# Reading the interface between a minibinder and rubredoxin

The target is a rubredoxin from Methanomicrobiales, and the sequence used may be one domain of the protein. Its binding site combines aromatic and arginine side chains on strands with neighboring loops and a short helical stretch.

Target sequence: MMKRVVSTTTKKEGIWRCDPCRWYYYPDKGDPTQNIPPGTSFEDLPSTWRCPICKEPKSAFTFIR

The starting design is an 80-residue minibinder: SRLRRVVAGLRRVLDEYREAARRDPEARTLYLALGWFVDGAPRIPEDEMLRDFKTFLRSARRRFRGAARRLAERALEVLR

Structure prediction before any mutation:
């Protein structure tokens, strides 16, 4: 059986939280302030990407749901 | 519910700051984050989300200036 390539396999539908400031990253929204398009999974964010509020790195984020 | 009241109040504050967000990058960053937080509310238990949201707003108030700081302050007032 042939399935369409499911673009959602690389994007998590869950929310990630910046632990120090509690800002939430929503993959379906992306981050326009750093040119991250909607639908970008947290894992696919560049390693140089930082919380737009407190500037903490990706390692400071926790997956919520 | 409390969350629905908070969401309604935040939408009014965001409406008030829409033009500031067009002119001020810090205000835009906060404006976008607030809008998405409001839009994401149904996915998280109400009390957990509100607790994180207060911490987020206090962090933004501490870090931002001008219109962005005032936006954070106005959003905190909604939570009272």
């Amino acid at each position: 059986m042939m399935k369409r390539v499911v673009s959602t396999t690389t994007k998590k539908e869950g929310i990630w939280r910046c632990d120090p400031c509690r800002w939430y990253y929503y993959p379906d929204k992306g981050d326009p302030t750093q040119n991250i398009p909607p639908g970008t999974s947290f894992e696919d964010l560049p390693s140089t990407w930082r919380c737009p509020i407190c500037k903490e790195p990706k390692s400071a984020f926790t997956f919520i749901r | 519910s409390r969350l629905r009241r908070v969401v309604a109040g935040l939408r009014r504050v965001l409406d008030e700051y829409r033009e500031a967000a067009r002119r001020d990058p810090e205000a835009r960053t906060l404006y976008l984050a607030l809008g998405w937080f409001v839009d994401g509310a149904p996915r998280i238990p109400e009390d957990e989300m509100l607790r994180d949201f207060k911490t987020f707003l206090r962090s933004a108030r501490r870090r931002f200036r001008g219109a962005a700081r005032r936006l954070a302050e106005r959003a905190l007032e909604v939570l009272r």

The site takes in the target's strand residues Arg17, Arg22, Trp23 and Tyr24, along with loop residues such as Cys21, Tyr26, Pro32, Pro52, Ile53 and Arg65. The binder meets it mainly with helices 2 and 3.

All structures and binding outcomes here are computed, not measured. Each mutant is made from the best design so far and compared with it, and its swaps are carried forward only if predicted binding improves.

## Facing the target's strands

Problem: Binder Asp52, in helix 3, forms salt bridges with the target's Arg17 and Arg22 and a hydrogen bond to its Tyr24. Should we worry that D52A might wreck binding?

Solution: Yes, binding is predicted to worsen greatly. Ala52 only grazes the target's Cys21, Arg22 and Tyr24. The likely cause is that a methyl group can neither pair with arginine nor accept a hydrogen bond.

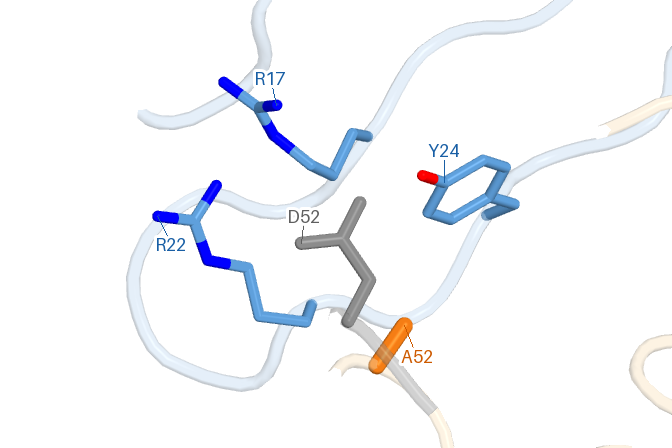
D52A is shown with the old side chain in gray, the new one in orange, and target Arg17, Arg22 and Tyr24 in blue. Dashes in these pictures mark polar contacts in a single prediction; the discussion ignores those that don't recur across predictions.

Problem: Binder Phe37, in helix 2, just brushes target Tyr26, while binder Asp52 pairs with target Arg17 and Arg22. Does F37Y/D52E reduce how well the binder holds on?

Solution: Yes, the predicted hold is reduced. Tyr37 finds no lasting contact, and Glu52 keeps the target's Arg22 and Tyr24 but loses Arg17. The longer acid may fit less well, though either swap could be responsible.

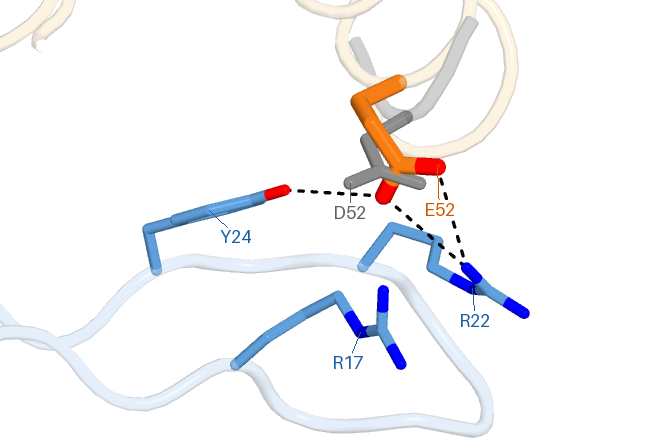
D52E is shown beside target Arg17, Arg22 and Tyr24.

Problem: F37M replaces the same binder phenylalanine, with its faint contact to target Tyr26. Is binding preserved in this mutant?

Solution: It is preserved and improved, according to the prediction. Met37 rests against the target's Trp23 and Tyr24, and binder Ala33 gains a backbone hydrogen bond to target Trp23 and contact with target Ile53. A flexible chain probably lets helix 2 settle better than a rigid ring does. F37M is carried forward.

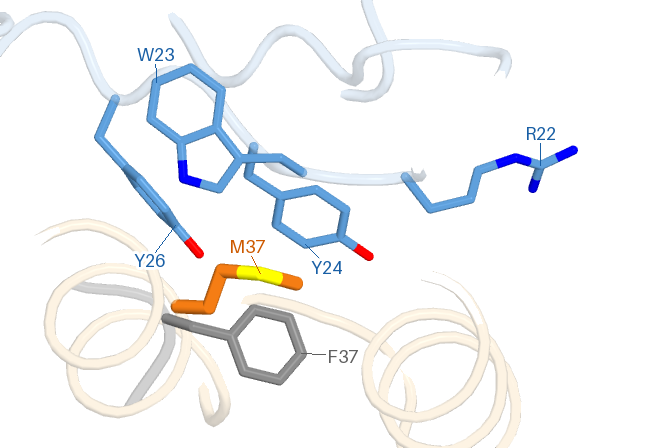
F37M is shown with target Arg22, Trp23, Tyr24 and Tyr26.

## Along helices 2 and 3 and the loop between them

Problem: Binder Leu32 skims the target's Pro32 and Thr33, and binder Glu48 forms salt bridges with target Arg17 and Arg65. Does L32I/E48D make the binder less effective?

Solution: No, it is predicted to bind about equally well. Ile32 leans on target Pro32, while the shorter Asp48 loses both salt bridges. Those bridges may matter little, or the two swaps may offset each other.

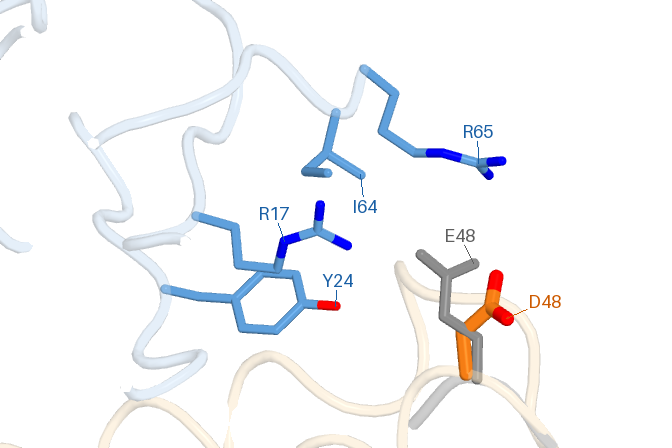
E48D is shown with target Arg17, Tyr24, Ile64 and Arg65.

Problem: Binder Ala41, in helix 2, makes only glancing contact with target Tyr26. Which bin does A41M belong in: stronger binder, weaker binder or no change?

Solution: Essentially no change is predicted. Met41 has no consistent partner on the target, so its added hydrophobic surface probably goes unused.

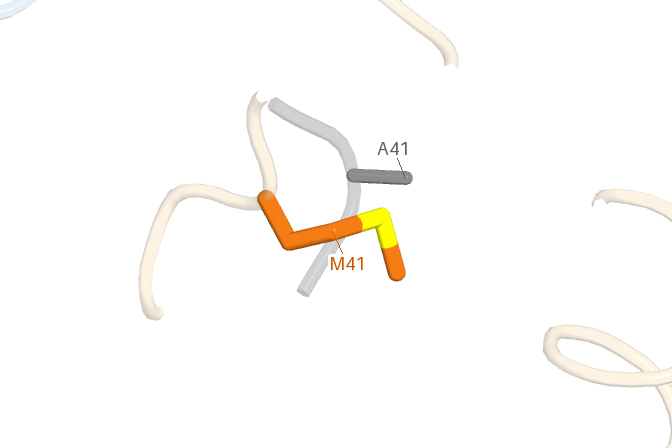
A41M is shown with no target residue near enough to be drawn.

Problem: Binder Met49, in helix 3, lies against target Tyr24. Is there reason to fear that M49I spoils binding?

Solution: No, it seems to leave modelled binding alone. Ile49 lies against the same ring, which suggests that either hydrophobic side chain can supply this contact.

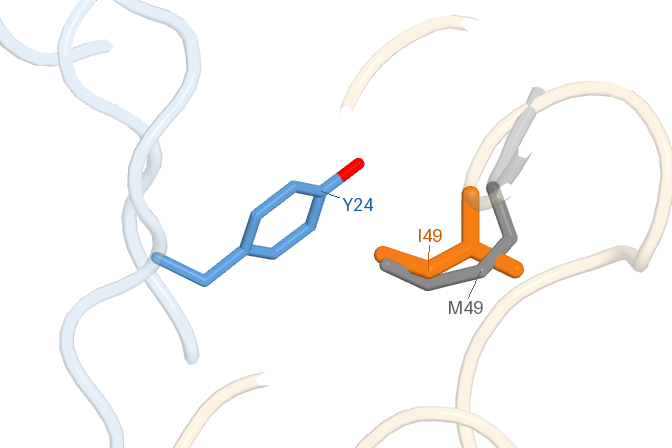
M49I is shown next to target Tyr24.

Problem: Binder Asp52 still links the target's Arg17, Arg22 and Tyr24. Does D52V loosen the binder's hold?

Solution: Yes, the predicted hold is much weaker. Val52 touches target Arg22 and Tyr24 but makes no salt bridge or hydrogen bond, and binder Phe56 loses its backbone hydrogen bond with target Cys21. Nonpolar contact apparently cannot replace the polar network.

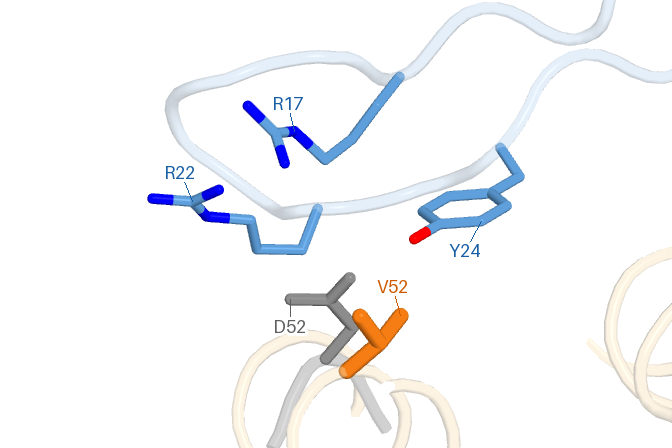
D52V is shown with target Arg17, Arg22 and Tyr24.

Problem: In helix 2, binder Leu30 grazes target Ile53, and binder Met37 sits against target Trp23 and Tyr24. Is binding preserved in the L30F/M37W mutant?

Solution: No, predicted binding is sharply reduced. Phe30 still only grazes target Ile53, Trp37 merely brushes target Tyr26, and binder Ala33 loses its hydrogen bond to target Trp23. Bulky rings may unseat the helix, but the effects of the two swaps cannot be separated here.

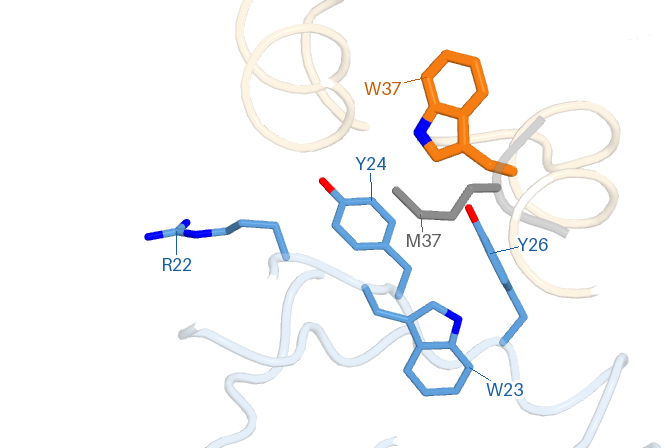
M37W is shown with target Arg22, Trp23, Tyr24 and Tyr26.

Problem: Binder Pro45, in the loop between the helices, rests on target Arg65. Does P45D render the binder less effective?

Solution: No, it is expected to be about as effective. Despite its complementary charge, Asp45 forms no stable contact with that arginine or any other target residue. The proline's contact therefore looks dispensable.

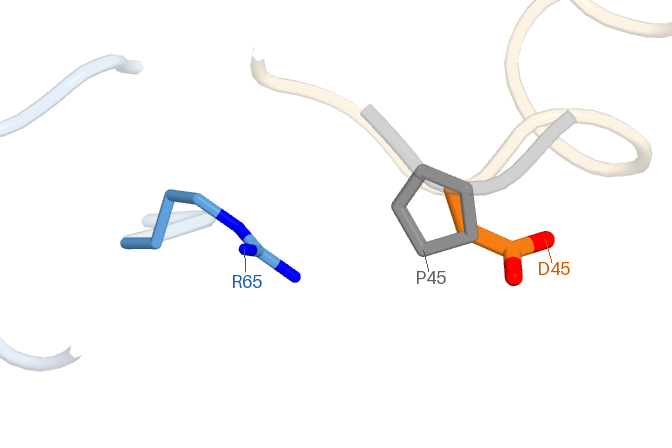
P45D is shown with target Arg65.

Problem: D52A is now made in the design carrying Met37, where binder Asp52 again engages target Arg17, Arg22 and Tyr24. Is this mutant a stronger binder, a weaker binder or unchanged?

Solution: It is predicted to be a weaker binder. Ala52 touches only target Tyr24. Binder Glu48 picks up a hydrogen bond to that tyrosine, but this apparently does not make up for the missing aspartate.

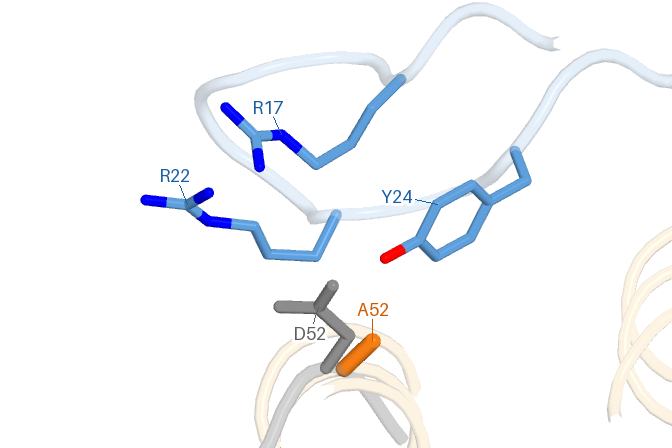
D52A is shown among target Arg17, Arg22 and Tyr24.

## Helix 2 and the target's loops

Problem: Binder Thr29 sits against target Pro52. Should we be concerned that T29M harms binding?

Solution: Yes, binding is predicted to worsen. Met29 keeps the target's Pro52 and also reaches its Thr33 and Ile53, while binder Trp36 loses its packing against target Tyr26. That loss also occurs in neutral mutants, so the contacts do not explain the decline.

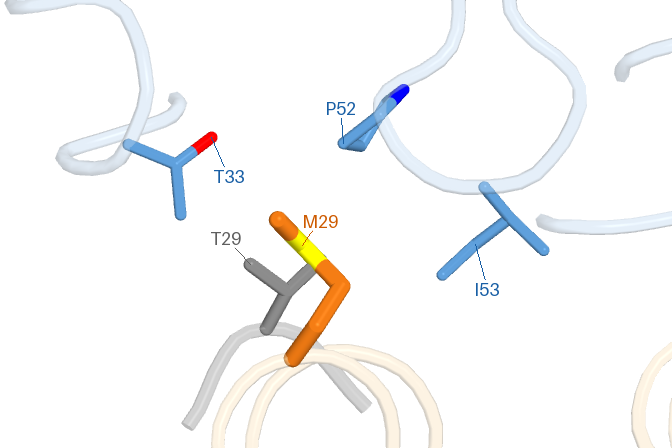
T29M is shown with target Thr33, Pro52 and Ile53.

Problem: Binder Ala33 nestles against the target's Trp23 and Ile53, with a backbone hydrogen bond to the tryptophan. Does A33T weaken the hold on the target?

Solution: No, the computed hold is about the same. The binder's new threonine retains these interactions and adds target Pro52. There seems to be room for a slightly larger side chain, though no benefit follows.

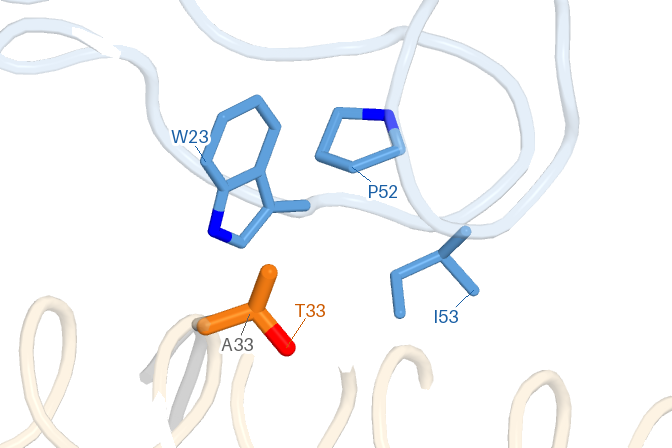
A33T is shown with target Trp23, Pro52 and Ile53.

Problem: Binder Leu30 has only marginal contact with target Ile53. Does the L30Y mutant preserve binding?

Solution: No, predicted binding is reduced. Tyr30 engages that isoleucine no better, and the binder's Pro45 and Glu48 lose their contacts with target Arg65. As may be true of phenylalanine, a ring here could disturb how the binder sits, although the local contacts show no clear cause.

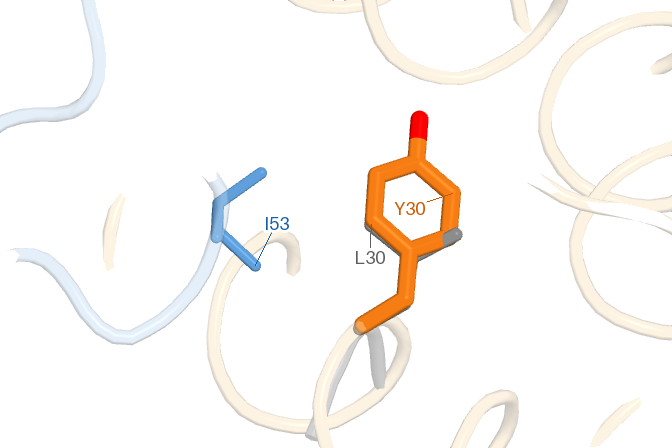
L30Y is shown beside target Ile53.

Problem: Binder Arg43, at the end of helix 2, touches target Ile15 and forms a salt bridge with target Asp28. Does R43M leave the binder less effective?

Solution: No, the prediction makes it about equally effective. Met43 keeps the target's Ile15 and gains a backbone hydrogen bond to its Arg65. The lost salt bridge appears to be replaceable.

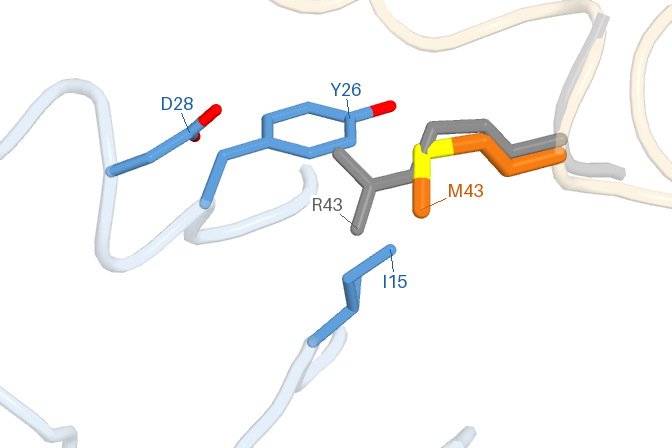
R43M is shown with target Ile15, Tyr26 and Asp28.

Problem: A33I replaces the binder alanine that touches target Trp23 and Ile53 and hydrogen-bonds to the former. Does it count as stronger, weaker or no change?

Solution: It is predicted to be a far weaker binder. Ile33 contacts the target's Trp23, Pro52 and Ile53, but the backbone hydrogen bond disappears, and the binder's Thr29 and Trp36 lose packing contacts. Since threonine is also branched and is tolerated, isoleucine's greater bulk is the likely problem.

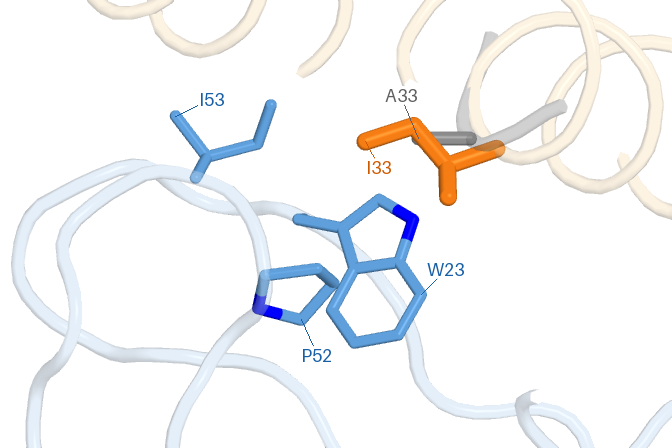
A33I is shown among target Trp23, Pro52 and Ile53.

Problem: Binder Gly40, in helix 2, lightly touches target Tyr26. Need we worry that G40I damages binding?

Solution: No, predicted binding stays about level. Ile40 reaches the target's Ile15, Tyr24 and Tyr26, while binder Arg43 gives up target Ile15 and Asp28. The gains and losses may cancel.

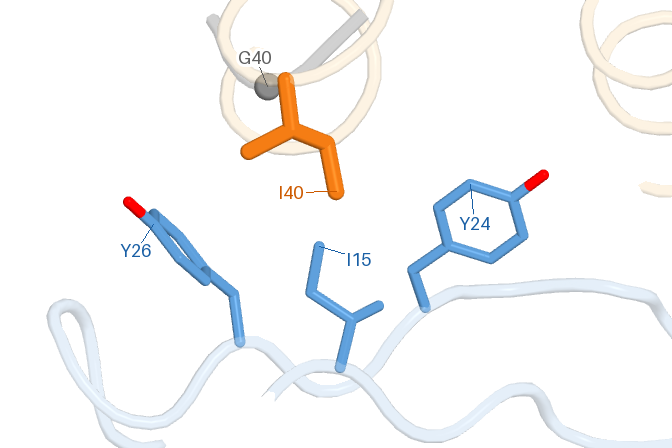
G40I is shown with target Ile15, Tyr24 and Tyr26.

## Around the target's Trp23

Problem: Binder Asp52 pairs with target Arg17 and Arg22 and hydrogen-bonds to target Tyr24. Does D52F reduce the binder's grip?

Solution: Yes, the predicted grip is greatly reduced. The modelled complex is too uncertain for new contacts to be assigned. A large, uncharged ring plausibly both removes the polar network and crowds the site.

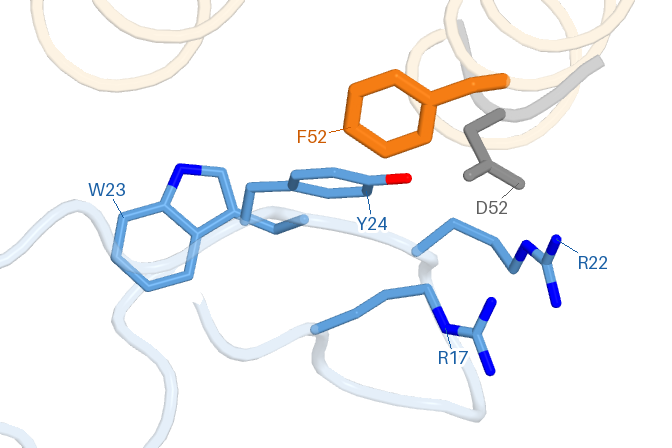
D52F is shown with target Arg17, Arg22, Trp23 and Tyr24.

Problem: Binder Phe56, in helix 3, lies against target Trp23 and Ile53 and shares a backbone-to-backbone hydrogen bond with target Cys21. Binder Leu71, in helix 4, has no regular contact with the target. Is binding preserved in F56M/L71M?

Solution: It is preserved, and is predicted to improve. Met56 keeps the same partners, and Met71 stays out of steady contact. Binder Thr55 now touches target Cys21, and binder Arg63 hydrogen-bonds to the backbone of target Ile53. A pliable Met56 may help helix 3 settle, but neither swap is tested alone. Both are carried forward.

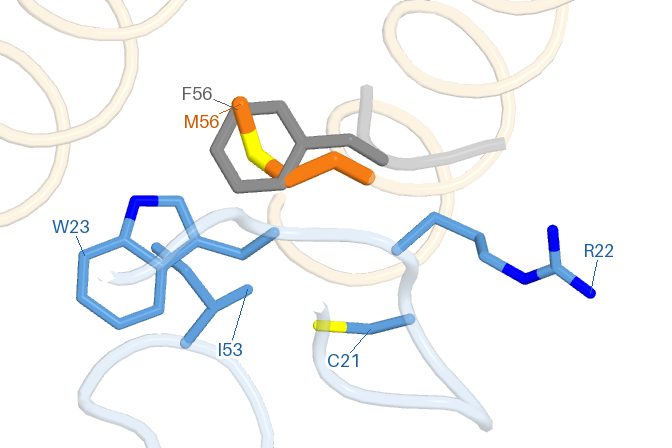
F56M is shown with target Cys21, Arg22, Trp23 and Ile53.

Problem: Binder Trp36, in helix 2, spreads across the target's Trp23, Tyr26, Lys29 and Pro32, with a backbone hydrogen bond to that tyrosine. Does W36L render the binder less effective?

Solution: No, it is predicted to be more effective. Leu36 touches only target Lys29 and Pro32, but binder Leu32 now settles onto target Pro32 and Thr33, and binder Arg43 onto target Tyr26. The smaller side chain probably lets its neighbors fit more closely. W36L is carried forward.

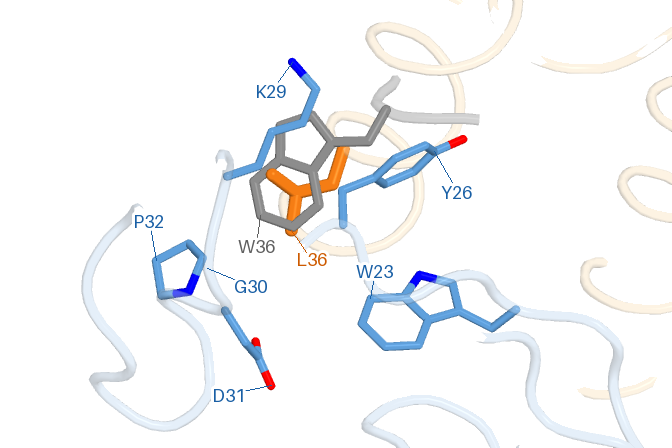
W36L is shown with target Trp23, Tyr26, Lys29, Gly30, Asp31 and Pro32.

## The interface as a whole

The best design overall carries W36L/F37M/F56M/L71M. It is predicted to bind far better than the starting design, and its interface is modelled with confidence.

Final sequence: SRLRRVVAGLRRVLDEYREAARRDPEARTLYLALGLMVDGAPRIPEDEMLRDFKTMLRSARRRFRGAARRMAERALEVLR

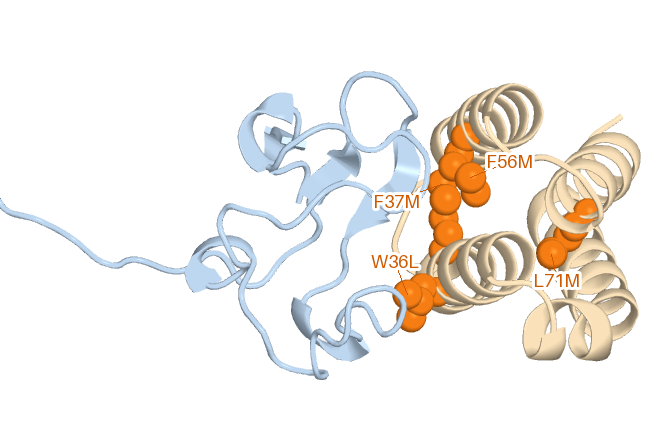
The final complex is shown with the target in pale blue, the binder in pale orange, and side chains that differ from the start as orange spheres.

The predictions most clearly favor aspartate at binder position 52, where a short, negatively charged side chain joins the target's Arg17, Arg22 and Tyr24. Alanine, valine and phenylalanine all fare worse, as does the double mutant containing glutamate.

Around the target's Trp23, Tyr24 and Ile53, they favor small or flexible side chains. Binder position 33 suits alanine or threonine, which keep the backbone hydrogen bond, and position 37 suits methionine. Methionine at binder position 56 is also favored, though only tested together with L71M. Facing the target's Lys29 and Pro32, leucine is preferred to tryptophan at binder position 36.

Binder positions 40, 41, 43, 45 and 49 tolerate the swaps tried without a predicted gain. The changes to avoid in helix 2 mostly add bulk: methionine at 29, tyrosine at 30, isoleucine at 33 and probably aromatic rings at 37. Overall, the predictions favor an intact charged anchor surrounded by modest hydrophobic side chains, even where a larger residue would touch more of the target.